Biochemist: How does a binder grip a site that mixes exposed backbone, aromatic and aliphatic side chains, and charges of both signs? The target is an IS200/IS605 family transposase from Euryarchaeota.

Target sequence: MGEKRSNHAVYNANYHFVWCPKYRHAILEPIEGSLEVSFRGVCDEYDYEILSLHISPDHIHLFLSAHPKHSPSEIARAVKSITVREMWEQHESFLEEYLWGGGFWERSYYIGTAGTVSTETIERYIERTGHV

Starting minibinder, 87 residues: MKSKDEEENEIYQEINKSIKKSKPPFSSEESILKALKIFSEVIGIPPEKIEEKEKPDGREYSIPKGDISWILIIDPDGNAVLGIREN

A model of the two together, with the target as the first chain:
């Protein structure tokens, strides 16, 4: 084994992403199966390892592992853009009822936490209090 | 020379490491100011550029840098959450 080489092949970076649909519409349940296939497909293509994926009606949690050369914003751009395209291709009529301006995901997302913040704390913050 | 993506990942990792090392909760004004100093120093933007917005469940601090804005949320219990907004 190349002990004198850097050990970058030993570690990937872990990310915890939280996203929600634009306007935090509760639209994900009817398309959950298609959405999960889309997430798994793009992550497989880009060699991002899904550690877990949780799809709730109005947000998702994505835990993934990727080579540390990739940035959080690079990963988010790739995953969000492909999943958006595929959801519109498969569910256009359904999505038009909620998203007549186009698009799909909200621009803001949360990545990683410091300390002991729970997923419930992140969910409580990310637009529930700012809807009004 | 590091790519923009490698630099961003280093910022992400260093913020999380430095915030954790400072031992939340950030419940006092002094501890909050310490967290904000870490936030601005790691990103390389003067602390005067931090935008603050009060939310019902905490305070949001943001620093624009290029194509994204870095977001640090400190909730009323002093927990810190790191976020990104695409500009």
């Amino acid at each position: 084994m190349g002990e004198k080489r850097s050990n970058h092949a030993v570690y990937n970076a872990n990310y915890h992403f939280v996203w929600c649909p634009k306007y935090r519409h509760a639209i994900l349940e009817p398309i959950e199966g298609s959405l999960e296939v889309s997430f798994r497909g793009v992550c497989d293509e880009y060699d991002y390892e899904i550690l877990s994926l949780h799809i709730s009606p109005d947000h998702i949690h994505l835990f993934l592992s990727a080579h540390p050369k990739h940035s959080p914003s690079e990963i988010a751009r790739a995953v969000k853009s492909i999943t958006v395209r595929e959801m519109w291709e498969q569910h256009e009529s359904f999505l038009e009822e909620y998203l007549w301006g186009g698009g799909f995901w909200e621009r803001s997302y949360y990545i990683g936490t410091a300390g002991t913040v729970s997923t419930e704390t992140i969910e409580r913050y990310i637009e529930r209090t700012g809807h009004v | 020379m590091k790519s923009k993506d490698e630099e961003e990942n280093e910022i992400y990792q260093e913020i999380n490491k430095s915030i954790k090392k400072s031992k939340p909760p950030f419940s006092s004004e002094e501890s909050i100011l310490k967290a904000l100093k870490i936030f601005s120093e790691v990103i390389g933007i003067p602390p005067e550029k931090i935008e603050e917005k009060e939310k019902p469940d905490g305070r949001e601090y943001s620093i624009p840098k290029g194509d994204i804005s870095w977001i640090l949320i400190i909730d009323p219990d002093g927990n810190a959450v790191l976020g990104i907004r695409e500009n």

Structural biologist: It has to repay the cost of stripping water from every polar group it buries. All structures and outcomes here are predicted, and none is measured. Each variant alters the binder and is compared with the incumbent, the best design so far.

Biochemist: In the binder's first helix, D5 hydrogen-bonds to target S71 near E74, while Y12 bonds to target N14's backbone and lies against Y15, P72 and I111. In its fourth strand, V81 touches target Y110 and I122. What would you expect from D5E, Y12I and V81N together?

Structural biologist: Probably weaker binding. The variant cannot be placed reliably, so contacts offer no explanation. Losing an aromatic ring or making a hydrophobic position polar could each contribute.

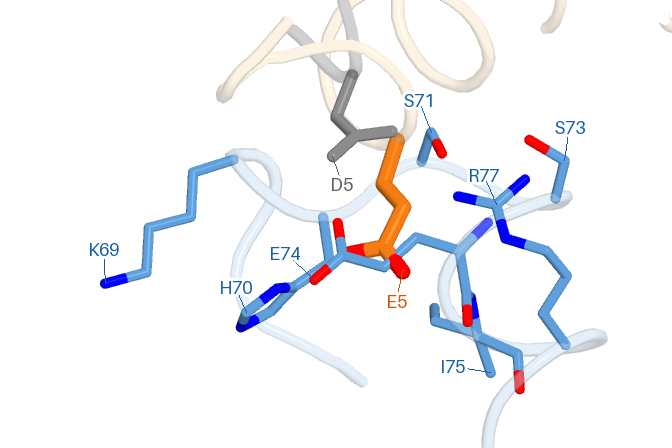
D5E overlaid on the incumbent's pose near target S71 and E74, with the old side chain gray, the new one orange and target residues blue. Each close-up shows one of several predicted models, with close polar atoms joined by dashes; only those that persist from model to model count as bonds in the text.

Biochemist: Binder E8 hydrogen-bonds to target S73, N9 to target Y15 and P68, and G83 grazes target Y109 through I111. Can I order E8F, N9E and G83V together without losing binding?

Structural biologist: No, binding likely drops sharply. No dependable pose emerges. Disrupted hydrogen bonds or crowding at the former glycine are plausible causes, but I cannot separate them.

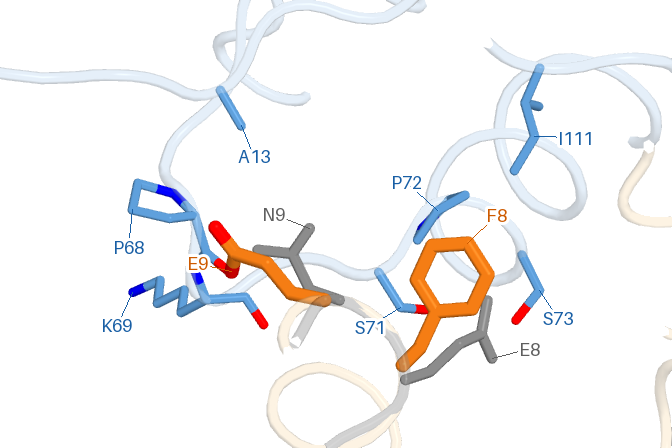
E8F and N9E overlaid on the incumbent's pose near target P68, S71, P72 and S73.

Biochemist: Binder Y12 bonds to target N14, while K55 and A80 only brush target Y125 and V117, respectively. True or false: combining Y12F, K55E and A80P weakens binding.

Structural biologist: True, it is predicted to weaken, so the starting design stays. With the binding geometry uncertain, no single substitution can be blamed.

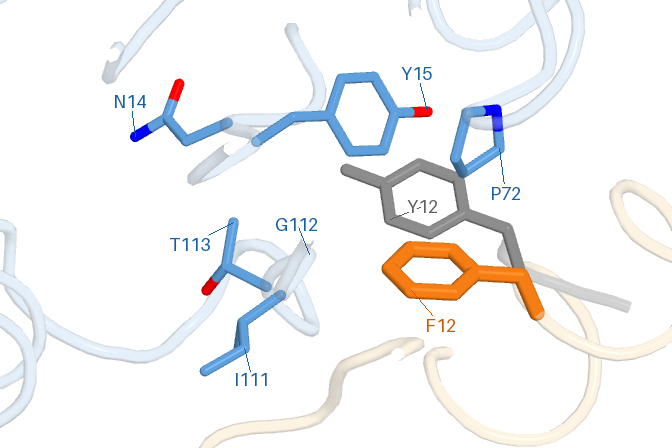
Y12F beside target N14, Y15, P72 and I111.

Biochemist: Binder V81 rests against target Y110 and I122. What would you expect V81I to do, if anything?

Structural biologist: Probably strengthen binding, making this the incumbent. Isoleucine keeps those partners and reaches target Y125, while binder L82 gains a backbone hydrogen bond with target G112. The extra carbon seems to fill hydrophobic space while preserving the beta branching that suits a strand.

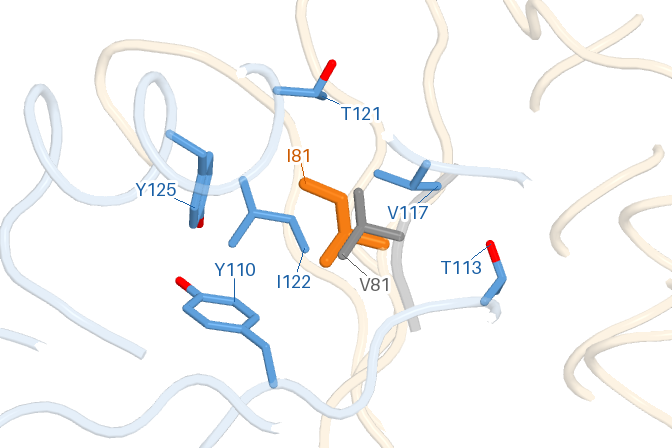
V81I among target Y110, I122 and Y125.

Biochemist: Binder D5 bonds to target S71 and sits against E74. Can I safely order D5N?

Structural biologist: Yes, predicted binding improves, and D5N is carried forward. Asparagine keeps the bond to target S71 and adds one to E74. A neutral amide that donates hydrogen bonds probably turns repulsion between carboxylates into attraction.

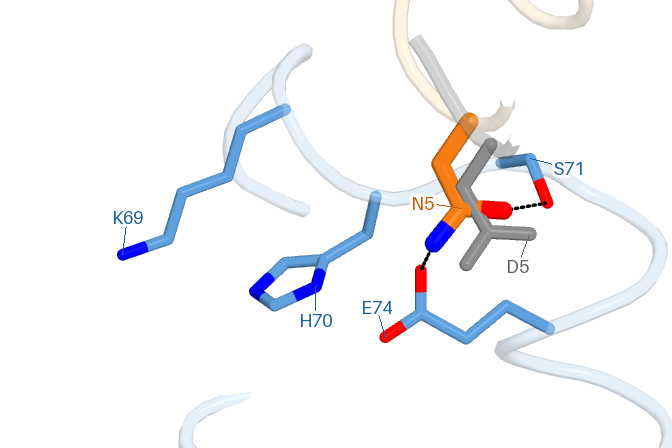
D5N beside target S71 and E74.

Biochemist: Binder E86, on the fourth strand, now forms a salt bridge with target R77 and hydrogen-bonds to Y109 and, through its backbone, R107. True or false: E86I makes a weaker binder.

Structural biologist: True, much weaker in the prediction. Isoleucine touches target R77 and Y109, but the salt bridge and those hydrogen bonds disappear. Nonpolar contact apparently cannot replace charge pairing here.

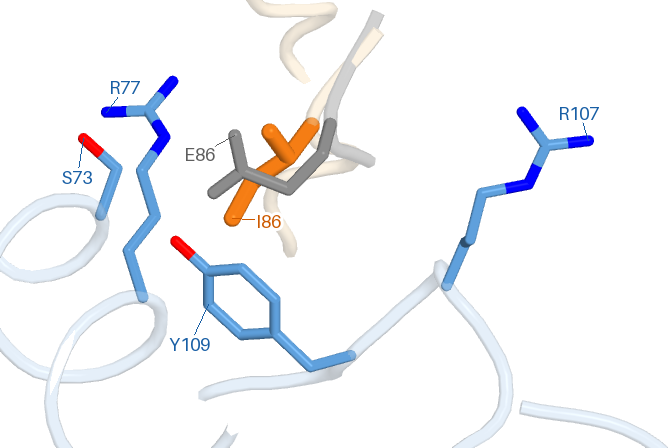
E86I near target R77, R107 and Y109.

Biochemist: Binder L82, I84 and E86 pair their backbones with target I111, Y109 and R107, and I84 nestles against target P72, Y109 and I111. What should L82M, I84V and E86A do together?

Structural biologist: Probably weaken binding greatly. Much of the backbone pairing survives, but M82 shifts its packing from target I111 to T113, V84 loses target P72 and I111, and A86 cannot form a salt bridge. Lost packing and lost charge may both matter.

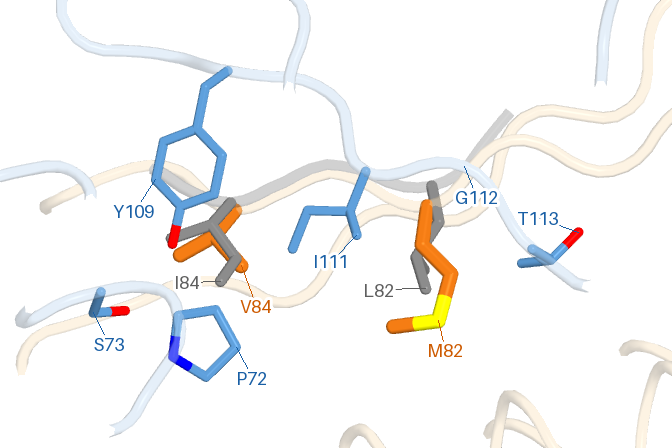
I84V and L82M near target P72, Y109, I111 and T113.

Biochemist: Binder N9 hydrogen-bonds to target Y15 and the backbone of P68. Can I order N9Q without worrying about binding?

Structural biologist: Yes, binding is expected to improve, and this becomes the incumbent. Glutamine still bonds to target Y15 and touches P68, but its backbone partner becomes target H70. The longer reach may position the amide more comfortably along that loop.

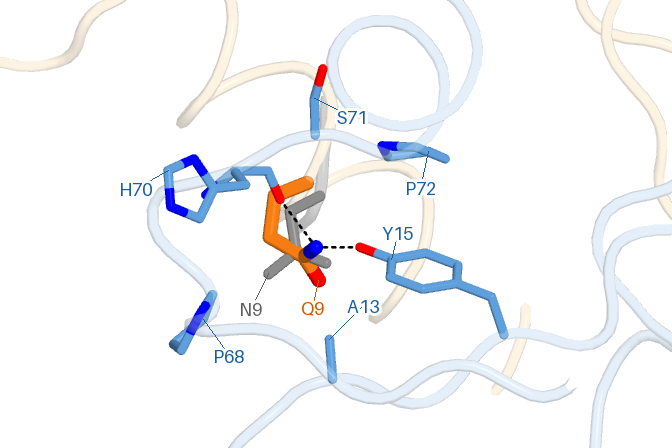
N9Q beside target Y15, P68 and H70.

Biochemist: Binder N16, in the first helix, skims target T113, A114 and G115. True or false: N16S weakens binding.

Structural biologist: False; predicted binding barely shifts, and the incumbent stays. Serine also makes only glancing contact with target T113 and A114, suggesting that neither side chain contributes much.

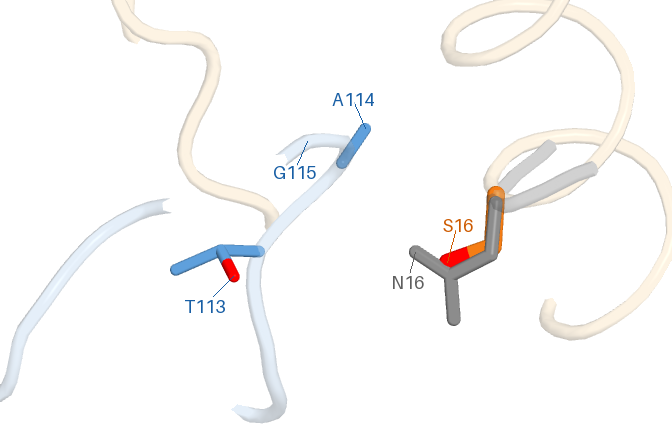
N16S near target T113, A114 and G115.

Biochemist: Binder E8 lies against target P72 and hydrogen-bonds to S71 and S73, including the latter's backbone. What do you expect from E8H?

Structural biologist: Probably far weaker binding. Histidine retains only a bond to the side chain of target S73. These target residues sit at the start of a helix, where a carboxylate can accept hydrogen bonds from hydroxyls and exposed backbone amides. An imidazole probably cannot reproduce that arrangement.

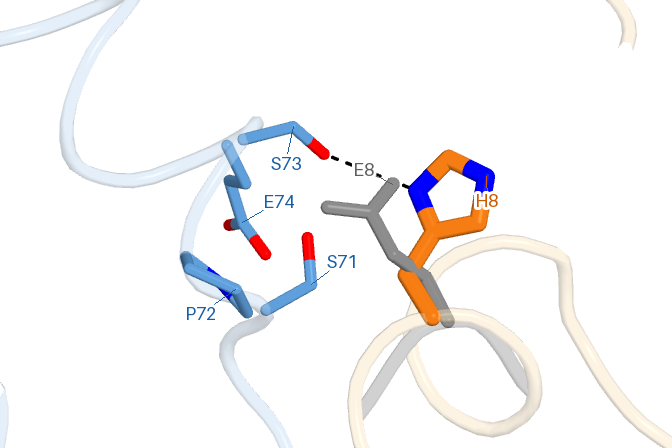
E8H beside target S71, P72 and S73.

Biochemist: Binder K20 touches target G115, loop residue D57 touches target R128, and I71 grazes target S108. Can I order K20E, D57G and I71L together without sacrificing binding?

Structural biologist: Yes, modelled binding improves, and all three are kept. The G57 backbone hydrogen-bonds to target T129, which binder P56 now touches too. Binder E20 and L71 make only marginal contact. Glycine may let the loop settle against the target helix, though no variant isolates its effect.

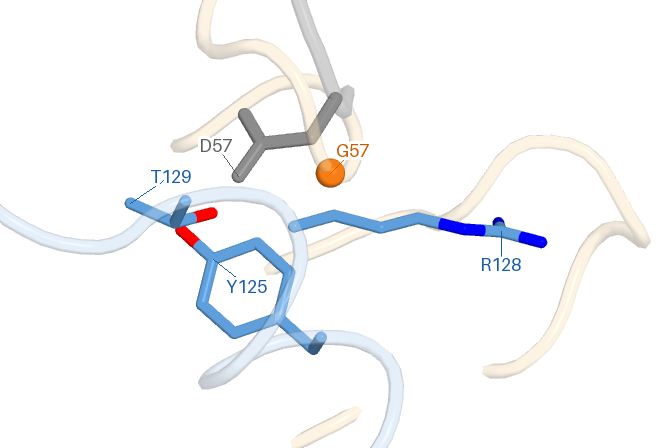
D57G near target Y125, R128 and T129.

Biochemist: Binder E86 still pairs with target R77 and makes backbone bonds to R107. True or false: E86Y weakens binding.

Structural biologist: True, computed binding falls. Tyrosine scarcely engages target R77, K80 or R107, and the salt bridge and backbone bonds vanish. As with isoleucine, the likely problem is a neutral residue facing a basic patch.

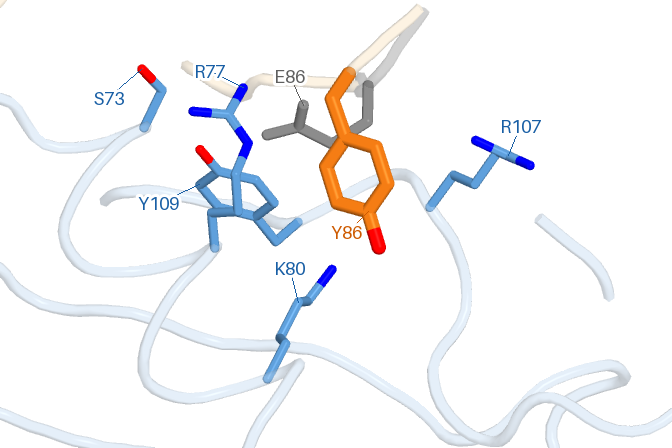
E86Y near target R77, K80 and R107.

Biochemist: Binder E8 retains its hydrogen bonds to target S71 and S73. How would E8L affect binding, if at all?

Structural biologist: Probably weaken it severely. Leucine only brushes target S73, and binder Y12 loses its hold on target N14, Y15 and P72. A side chain unable to hydrogen-bond may leave this stretch of the binder's helix poorly anchored.

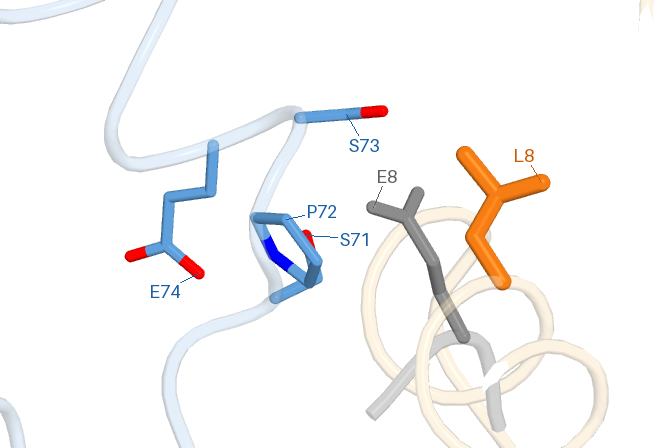
E8L beside target S71, P72 and S73.

Biochemist: Binder I84 fits against target P72, Y109 and I111. Can I order I84T and count on keeping binding?

Structural biologist: No, a large drop is predicted. Threonine keeps the backbone pairing and even adds a hydrogen bond to target Y109, but loses P72 and I111, as valine does. That suggests this position needs enough hydrophobic bulk to span the patch.

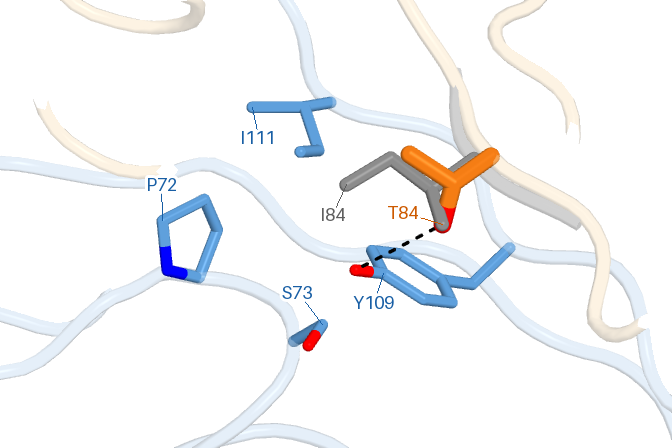
I84T among target P72, Y109 and I111.

Biochemist: Binder Y12 bonds to target N14 and touches Y15, P72 and I111. Binder N16 skims target T113 and A114, and A80 skims target T113 and V117. True or false: Y12F, N16S and A80P together weaken binding.

Structural biologist: False, predicted binding strengthens, and all three join the incumbent. Phenylalanine keeps the ring's packing without the hydrogen bond, S16 and P80 remain peripheral, and binder E6 gains contact with target K69. These contacts do not clearly explain the gain. Y12F and A80P fare worse alongside K55E, but the background also differs there, so K55E is only a suspect.

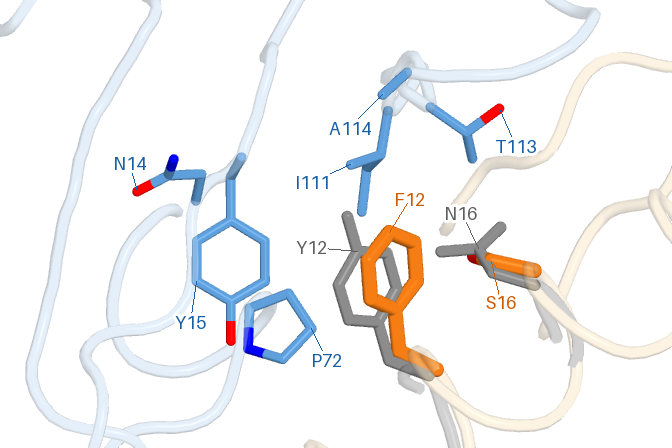
Y12F and N16S near target Y15, P72, I111 and T113.

Biochemist: Binder E86 keeps its salt bridge to target R77 and backbone bonds to R107. What would you expect E86D to do?

Structural biologist: Probably nothing to binding strength, so glutamate stays. Aspartate preserves those interactions and also pairs with target K80. Given the neutral replacements, charge seems to matter more than length.

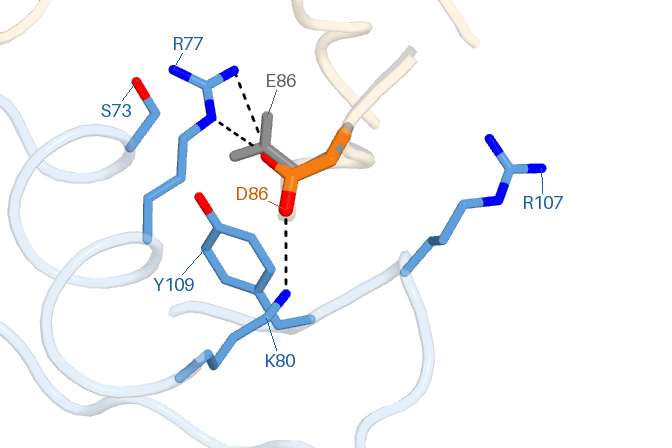
E86D near target R77, K80 and R107.

Biochemist: Which design comes out best overall?

Structural biologist: The one carrying D5N, N9Q, Y12F, N16S, K20E, D57G, I71L, A80P and V81I. It is predicted to bind far better than the start, with a confidently modelled interface.

Final sequence: MKSKNEEEQEIFQEISKSIEKSKPPFSSEESILKALKIFSEVIGIPPEKIEEKEKPGGREYSIPKGDISWLLIIDPDGNPILGIREN

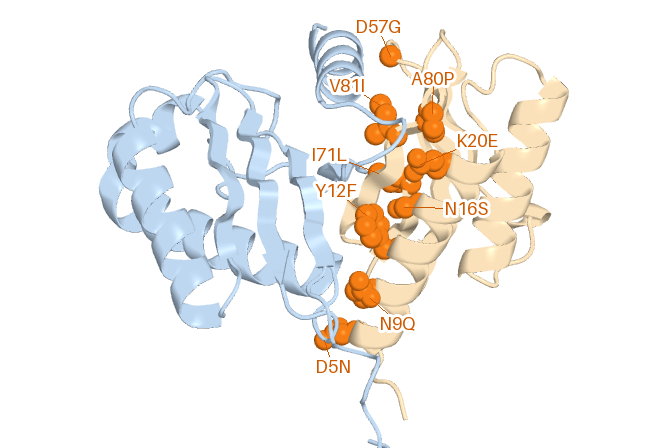
The final complex, with the target pale blue, the binder pale orange and side chains that differ from the start as orange spheres.

Biochemist: What does this target want from a binder?

Structural biologist: The predictions favor a strand whose positions 82, 84 and 86 pair with the backbone of target I111, Y109 and R107. Isoleucine suits binder position 81, against target Y110, I122 and Y125, and position 84, against target P72, Y109 and I111. Either acidic residue suits position 86, facing target R77.

On the binder's helix, they favor glutamate at 8 for target S71 and S73, a neutral amide at 5 beside target E74, and an aromatic ring at 12 against target Y15. Glutamine is preferred at 9, although in the final model it rests on target P68 and P72 without its earlier hydrogen bonds.

They argue against removing the carboxylate at binder position 8 or 86, placing an acid at 5, or putting a smaller, polar side chain at 84, even one that gains a hydrogen bond.